Tuning an antibody against a HIT domain-containing protein

The target is a HIT domain-containing protein: MPTPTPAYDPNNVFAKILRGEIPAERVCDSKHSFAFYDISPLAPIHVLVIPRGAYTDLHDFLSRASDEEILDFWKLVDKISAEQSLIPSGFRLVSNLGPDGGQEVPHFHVHLLGGRPLGPVLPSNR

The starting antibody Fv, with heavy chain (HC) and light chain (LC) each numbered sequentially: VH: QVQLVQSGAEVKKPGSSVKVSCKASGYTYTGLPWSWVRQAPGQGLEYLGYIWPLSGKANYNDKFKGRVTITADKSTSTAYMELSSLRSEDTAVYYCARLVVISLSQVKEVWGQGTMVTVSS VL: DVVMTQSPLSLPVTLGQPASISCRSSQSLVNSHGNTFLYWFQQRPGQSPRRLIYKVSNLDSGVPDRFSGSGSGTDFTLKISRVEAEDVGVYYCMQEFQEPYTFGQGTKLEIK

Backbone model:
């Protein structure tokens, strides 16, 4: 039996940011997506990109979002990577799903990280 | 517990400058904004401006005509407010304030203890 | 600048009785998305200000539920259902709709 997808919790911090209840420093936005600086950056550039729609994770987003929403989201990621001058030096996109992925906020988001060498995908201590 | 600790009281002459510091201690995130507010003796609250510490973008109350500069040092969790060309009417208690995260979905606003700046000849 | 006008400026209250403070803005504080940028602060004697309420009616963390906020557009109210001795102080409304952000003149609450 498949595990049911958790219902979207409208009280998560990213939902509150989208409603303007919690401040965030805007980087860029689009018709269907919003991007802002992470408040505890792990790199010189650490941007969070989120859809405006209520999607819990990457699977929920790709399963339920319209083609226009999906296209809009990834075009915004690309636009930001260019505007932040990350194309020549490189960057990393991270999206966490579920407990093993370390997802803490149940609103789909992608971390855009750059501005320094980022090291291996995972820590070297297994 | 997050605390904002401000620098000590200052006595200044007209025409000089003052720089007040505000240091966050305890559990804090580096990217939330810092605000500065003042209160002249027996008077109400007056907003000076705010800063987004990661970008360094600041916004100022135009009443002060460029006399206020707000900066932040994210590595030391410290914000600064500098007021130049001091006048007697700048005598006030100066407060810093900041939003802090207290749980995954909750924030609260924390204020410093205030710094008395006295401008007299 | 948006002018914030509080009423009354002085509010003597009997312990255990309700208190109500009015705040009026010179223009609407509602943005195009329906968000209303009205806040309430308390300053006890000799202390720093403390935010009580954000966005009209939302209690900040640790604020007792005897405090409530209401209103819309340009007219807002802070209520205390039963005044306690610790509620003595000055109360300010504030707007974050239009820079520069501005406070009301304050309402001094005293126990009579």
């Amino acid at each position: 039996m498949p595990t049911p997808t958790p219902a979207y919790d409208p009280n998560n911090v990213f939902a509150k940011i989208l409603r303007g209840e919690i401040p965030a420093e805007r980087v860029c936005d689009s018709k269907h997506s919003f991007a802002f600086y992470d408040i505890s950056p792990l790199a010189p550039i650490h941007v969070l990109v989120i859809p405006r729609g209520a999607y819990t994770d990457l699977h929920d987003f790709l399963s339920r979002a319209s083609d226009e929403e999906i296209l809009d989201f990834w075009k915004l990621v690309d636009k930001i990577s260019a505007e932040q001058s990350l194309i020549p030096s490189g960057f990393r996109l991270v999206s966490n799903l579920g407990p093993d992925g370390g997802q803490e906020v149940p609103h789909f988001h992608v971390h855009l990280l750059g501005g320094r060498p980022l090291g291996p995908v995972l820590p070297s201590n297994r | 517990q997050v605390q904002l600790v401000q620098s000590g009281a200052e006595v200044k002459k007209p025409g000089s400058s003052v720089k007040v510091s505000c240091k966050a201690s305890g559990y804090t995130y580096t990217g939330l904004p810092w605000s500065w507010v003042r209160q002249a003796p027996g008077q109400g609250l007056e907003y000076l401006g705010y800063i987004w510490p990661l970008s360094g973008k600041a916004n100022y109350n135009d009443k002060f005509k460029g006399r206020v500069t707000i900066t932040a040092d994210k590595s030391t969790s410290t914000a600064y407010m500098e007021l130049s060309s001091l006048r007697s009417e700048d005598t006030a208690v100066y407060y810093c304030a900041r939003l802090v995260v207290i749980s995954l979905s909750q924030v609260k606003e924390v204020w410093g203890q205030g710094t008395m700046v006295t401008v007299s000849s | 600048d948006v002018v914030m006008t509080q009423s009354p400026l002085s509010l003597p209250v009997t312990l255990g009785q309700p208190a109500s403070i009015s705040c009026r803005s010179s223009q609407s504080l509602v943005n195009s998305h329906g968000n209303t940028f009205l806040y309430w602060f308390q300053q006890r004697p000799g202390q720093s200000p403390r935010r009580l309420i954000y966005k009209v009616s939302n209690l900040d963390s640790g604020v007792p539920d005897r405090f409530s906020g209401s209103g819309s557009g340009t007219d807002f109210t802070l209520k205390i259902s039963r005044v306690e001795a610790e509620d003595v102080g000055v109360y300010y409304c504030m707007q974050e709709f239009q820079e520069p952000y501005t406070f009301g003149q304050g309402t001094k609450l005293e126990i009579k």

All structures and binding effects here are computed estimates that would take experiments to confirm.

The first trial pairs HC V101E in CDR-H3 with LC F37Q in CDR-L1, yielding a binder predicted to grip the target more firmly than the start. HC E101 only grazes target I39, as the valine did, while LC Q37 brushes target G20 where the phenylalanine had no lasting contact. Elsewhere, HC L54 gains contact with target I39 and HC L104 with target V105, though HC Y29 leaves target S40 and HC T30 loses its backbone-to-backbone hydrogen bond with target I39. Polar side chains may suit these lightly engaged positions, but neither edit can be credited alone. Both go into the template, the best design so far, on which each new trial builds.

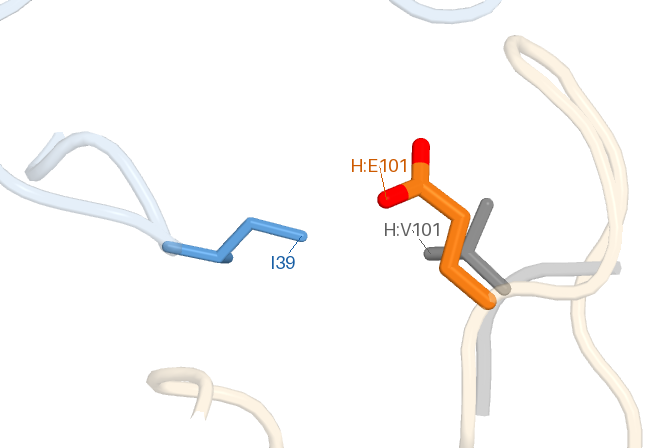
HC V101E beside target I39, with the old side chain in gray, the new one in orange and the target in blue. The close-ups each come from a single predicted structure, whose polar contacts are dashed; a bond that most other predictions lack is treated as absent in the text.

Combining HC L32Y in CDR-H1 with HC S105A in CDR-H3 is a predicted loss for binding. The tyrosine keeps the leucine's contact with target I39 and adds target I22. The alanine, like the serine, rests against target N12 and V13 and hydrogen bonds through its backbone to target K16. The cost may lie next door, where HC L104 loses hold of target E104 and V105. The template stays as it is.

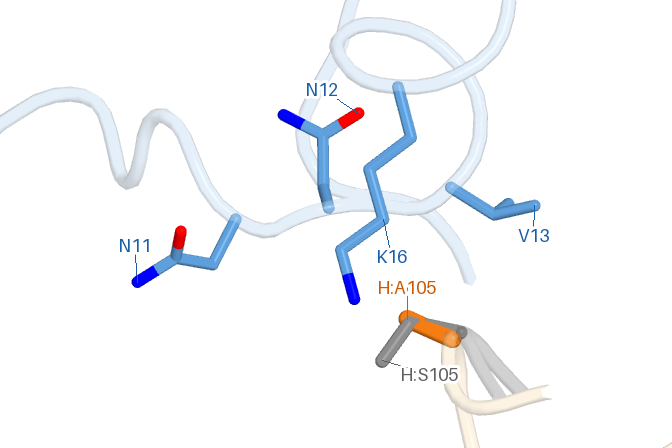
HC S105A with target N11, N12, V13 and K16.

Looking at HC S55K in CDR-H2 together with LC N35R in CDR-L1, the computed verdict is strongly unfavorable. In the template, HC S55 hydrogen bonds to target E25, and LC N35 to the backbone of target R19. The variant cannot be placed reliably on the target, so its contacts are unknown. Both edits put long, positive side chains where short ones sat, and either could crowd the interface. Neither is kept.

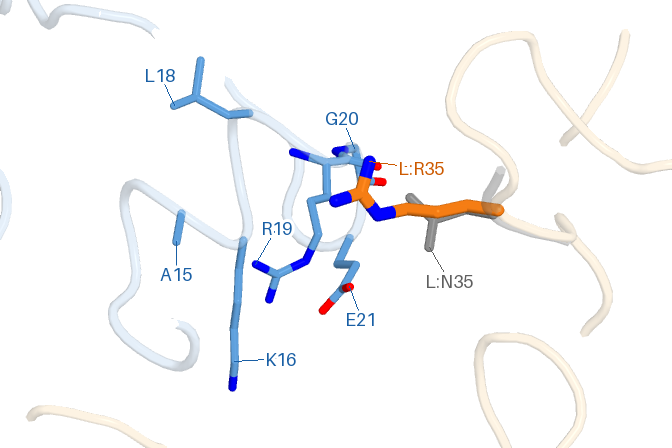
LC N35R, laid onto the template's pose, near target L18, R19, G20 and E21.

HC S105I yields a binder expected to grip the target far less firmly than the template. The serine nestles against target N12 and V13 while its backbone bonds to target K16. With isoleucine, no trustworthy bound structure emerges. A plausible reading is that a bulky, branched side chain does not fit where the loop runs so close to the target.

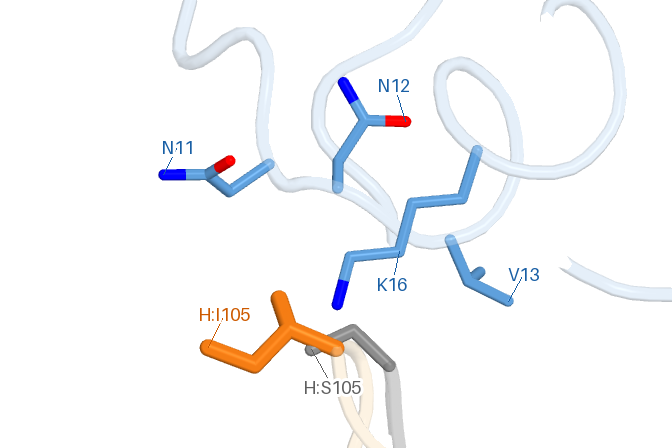
HC S105I with target N11, N12, V13 and K16.

HC W52N, in CDR-H2, is a large predicted loss for binding. The tryptophan lies across target P23, A24 and E25, and the variant has no dependable pose. Asparagine is small and polar, so it probably cannot replace the broad surface that the indole ring offers this target loop.

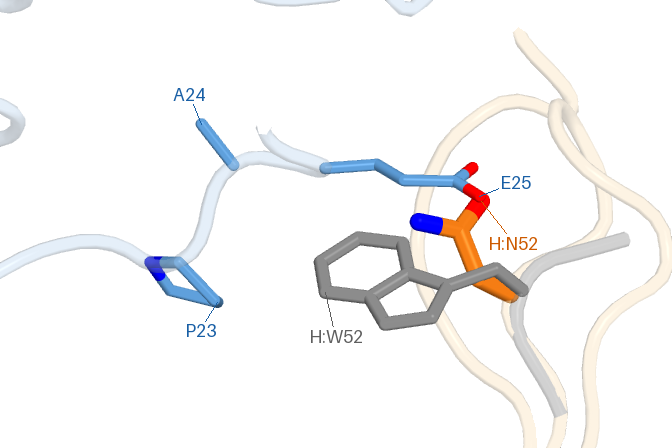
HC W52N, laid onto the template's pose, with target P23, A24 and E25.

For HC S55N, the modelled verdict is strongly unfavorable. The serine hydrogen bonds to target E25, whereas the asparagine variant's placement is uncertain. Asparagine can donate hydrogen bonds too, which suggests that polarity is not enough here and that size or geometry matters.

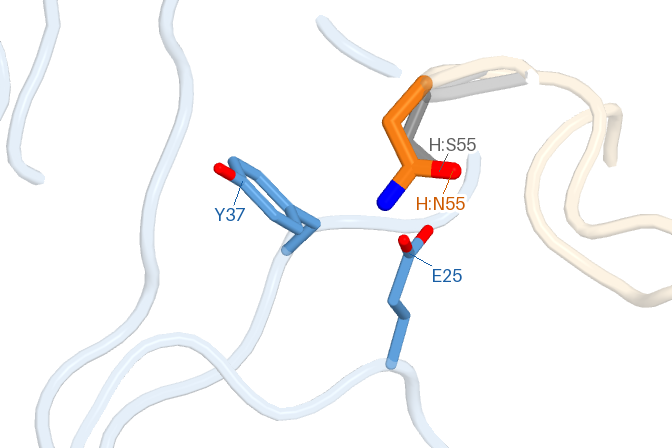
HC S55N, laid onto the template's pose, with target E25 and Y37.

HC W52Y gives a binder predicted to hold the target much less firmly. The tryptophan's fit against target P23, A24 and E25 gives way to a complex too uncertain to interpret. Tyrosine keeps an aromatic face, so the site seems to depend on something more specific, perhaps the size and shape of the fused rings.

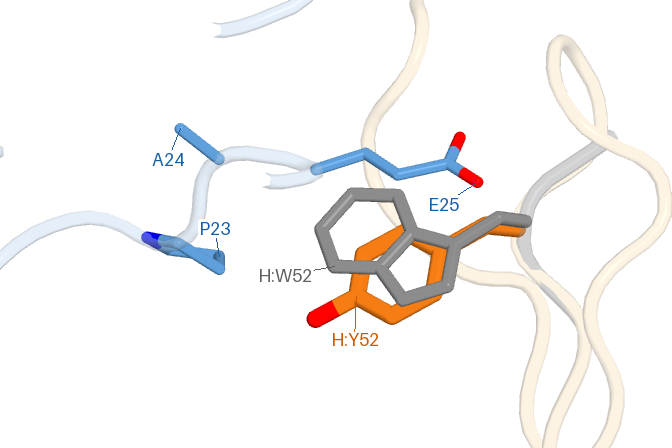
HC W52Y, laid onto the template's pose, with target P23, A24 and E25.

LC N35V is a computed gain for binding. The asparagine's hydrogen bond to the backbone of target R19 is replaced by valine packing against that residue, and HC P33 picks up contact with target P23. Arginine has a nonpolar stretch below its charged tip, and a compact hydrophobic neighbor may be worth more than a hydrogen bond that competes with water. The edit joins the template.

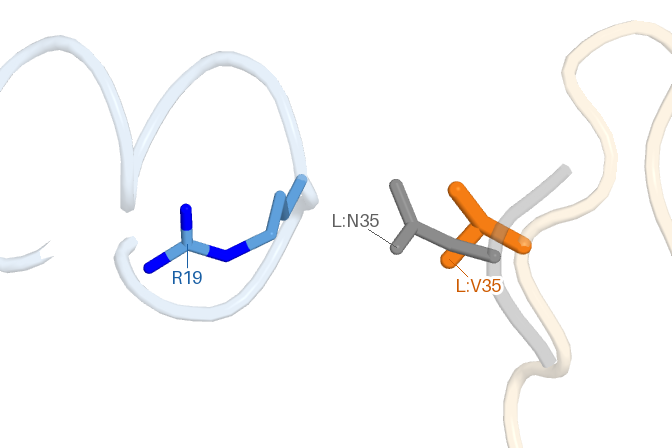
LC N35V beside target R19, with the earlier binder laid onto the new pose.

Looking at LC K55G, in CDR-L2, the predicted verdict is favorable. The lysine hydrogen bonds to the backbone of target G20 and leans on target E21, while the glycine makes no persistent contact. The contacts do not explain the gain, though pinning down a long, charged side chain may cost more than it returns. This edit is also carried forward.

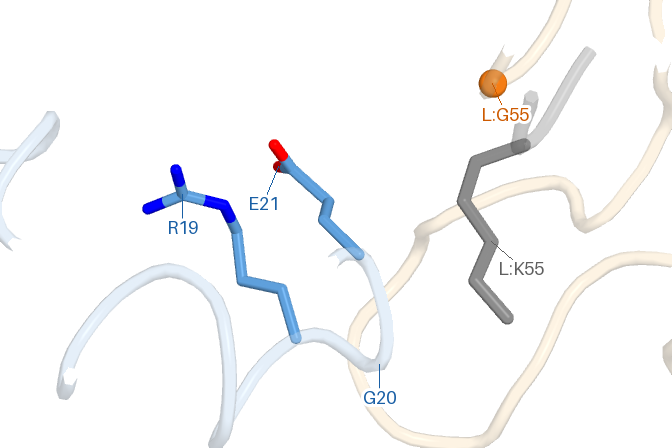
LC K55G with target R19, G20 and E21.

HC L32Y with HC L104I, in CDR-H3, yields a binder expected to grip less firmly than the template. The tyrosine meets target I39 just as the leucine did. HC I104 keeps target E104 but loses target V105, and HC S105 slips off target V13. Both trials containing HC L32Y thus loosen this part of CDR-H3, although neither isolates the tyrosine as the cause. The pair is dropped.

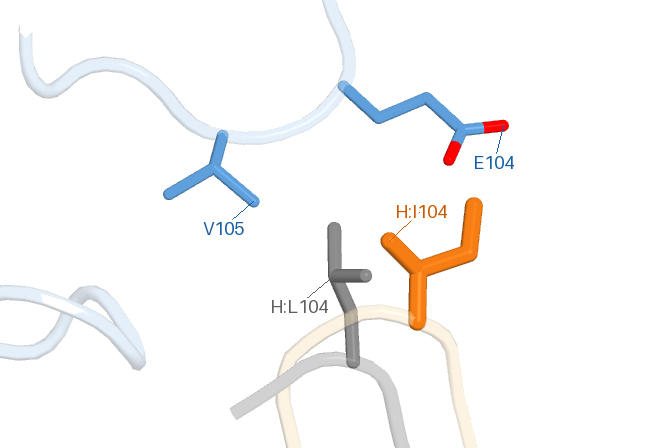
HC L104I with target E104 and V105.

HC S55G is a modelled loss for binding. Glycine has no hydroxyl, so it bonds to target E25 through its backbone, and the pose shifts. HC Y29 gains contact with target I39 and HC T30 trades packing for hydrogen bonds there, while HC P33 leaves target P23 and HC L104 leaves target V105. The penalty is milder than with asparagine, consistent with a position that needs a small residue and does best with serine.

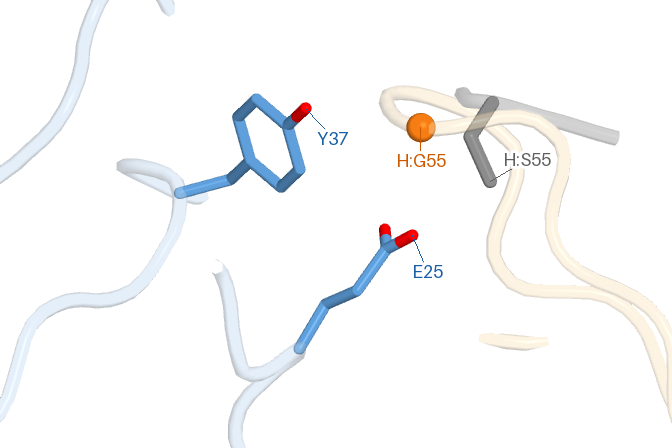
HC S55G with target E25 and Y37.

For LC H33N, in CDR-L1, the predicted binding verdict is neutral. Both histidine and asparagine hydrogen bond to the backbone of target L18 and sit against target R19. Only the histidine's packing with target L18 disappears, so that contact appears to add little. The template keeps its histidine.

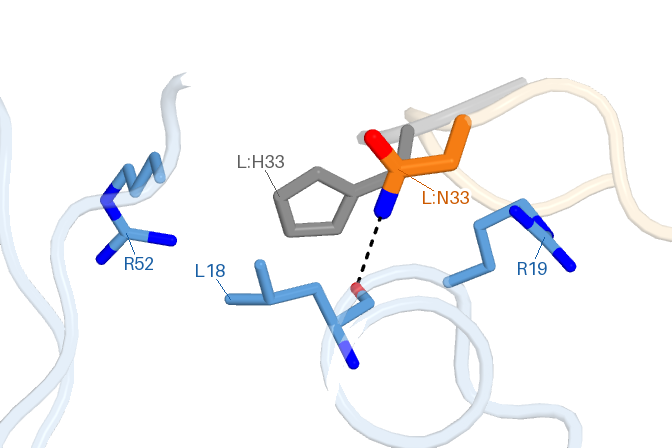
LC H33N with target L18, R19 and R52.

HC W52L produces a binder computed to grip far less firmly. No convincing bound arrangement replaces the one with tryptophan over target P23, A24 and E25. Leucine is hydrophobic but neither flat nor as large, which suggests that greasiness alone cannot satisfy this patch.

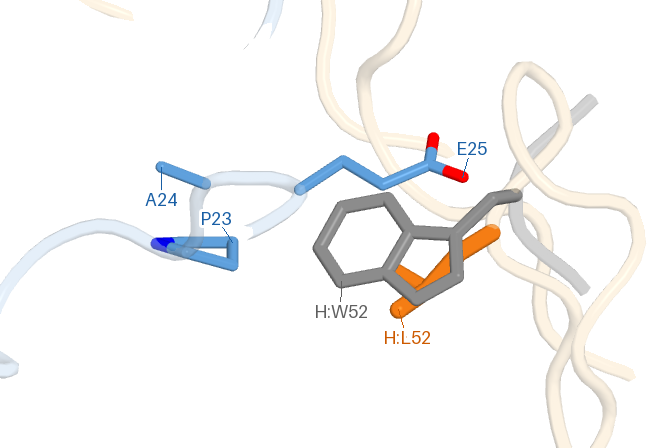
HC W52L with target P23, A24 and E25.

HC W52H is a large predicted loss for binding. Here too the antibody's position on the target is unresolved. Histidine shares tryptophan's flatness and ring NH, but its single small ring probably cannot span target P23 through E25.

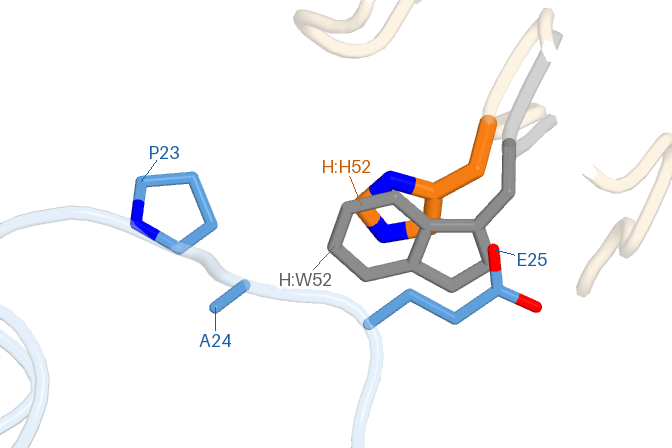
HC W52H, laid onto the template's pose, with target P23, A24 and E25.

Looking at HC T30Y in CDR-H1 with LC H33L, the computed verdict is strongly unfavorable. The tyrosine only skims target I39, which the threonine pressed against, and HC Y29 moves onto target I39 and S40. The leucine still touches target L18 and R19 but cannot make the histidine's hydrogen bond. LC N31 also loses its bond to the backbone of target R19, and HC L104 loses target V105. Since asparagine is tolerated at LC 33, the missing hydrogen bonds are a plausible cause, but the tyrosine may contribute too.

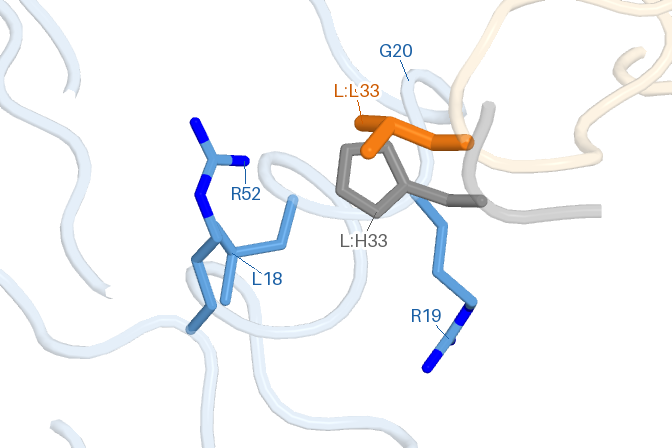
LC H33L with target L18, R19, G20 and R52.

HC G31E in CDR-H1 with LC Y39H in CDR-L1 yields a binder predicted to grip much less firmly. The glutamate keeps the glycine's backbone-to-backbone bond with target I39 and adds packing against target I39 and P41, while the histidine gives up the tyrosine's faint touch on target G20. Around them, HC L54 swaps target P41 for target Y37, HC P33 loses target P23, and HC V107 loses target I22. The new contacts may come at the expense of the wider fit.

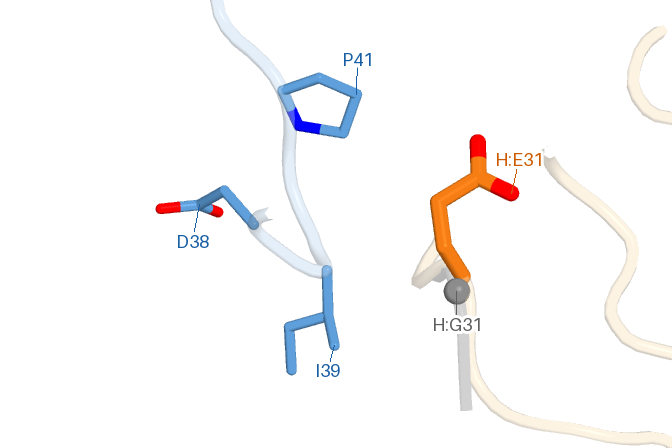
HC G31E with target D38, I39 and P41.

HC G31Y on its own is an expected loss for binding. The backbone bond to target I39 survives, and the ring settles against target I39 and P41. Once more HC L54 meets target Y37 and HC V107 parts from target I22. Seeing these changes with such different side chains suggests that bulk at HC 31 nudges the other loops out of place. The glycine stays.

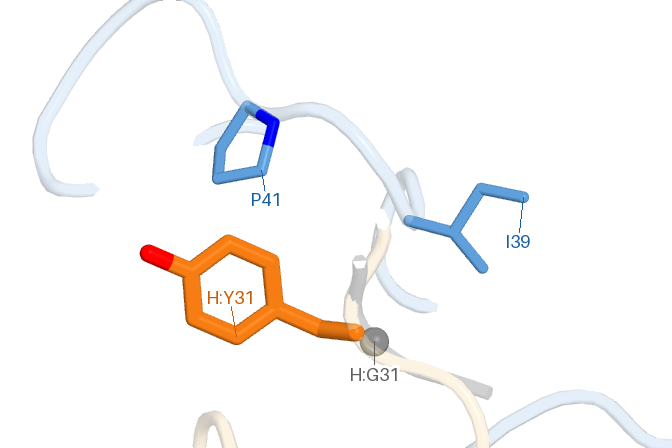
HC G31Y with target I39 and P41.

The best design overall carries HC V101E, LC F37Q, LC N35V and LC K55G. It is predicted to bind far better than the start, with moderate confidence in the modelled interface.

Its sequence is: VH: QVQLVQSGAEVKKPGSSVKVSCKASGYTYTGLPWSWVRQAPGQGLEYLGYIWPLSGKANYNDKFKGRVTITADKSTSTAYMELSSLRSEDTAVYYCARLVEISLSQVKEVWGQGTMVTVSS VL: DVVMTQSPLSLPVTLGQPASISCRSSQSLVNSHGVTQLYWFQQRPGQSPRRLIYGVSNLDSGVPDRFSGSGSGTDFTLKISRVEAEDVGVYYCMQEFQEPYTFGQGTKLEIK

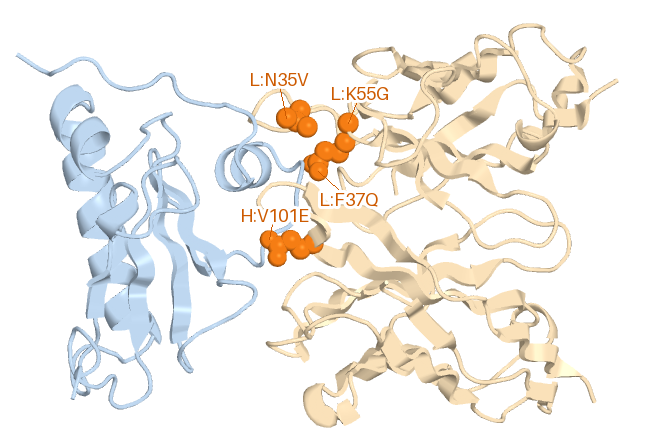
The final complex, with the target in pale blue, the binder in pale orange and the side chains that differ from the start as orange spheres.

On the heavy chain, the predictions most clearly favor tryptophan at HC 52, covering target P23 to E25, and serine at HC 55, bonding to target E25. Every replacement tried at either position fares worse. Around target I39, they favor glycine at HC 31 making a backbone bond, with HC T30, L32, L54 and E101 packed nearby. HC P33 and L99 meet target P23, HC V107 meets target I22, HC L104 reaches target E104 and V105, and the small HC S105 fits against target N12, V13 and K16.

On the light chain, the predictions favor polar side chains that can hydrogen bond to the target backbone: LC N31 to target R19, histidine or asparagine at LC 33 to target L18, and LC Q37 to target G20. They also prefer a compact valine at LC 35 and glycine over lysine at LC 55. The things to avoid are shrinking HC W52, adding bulk at HC 31, 55 or 105, and judging an edit by its own new contacts without checking what the rest of the interface gives up.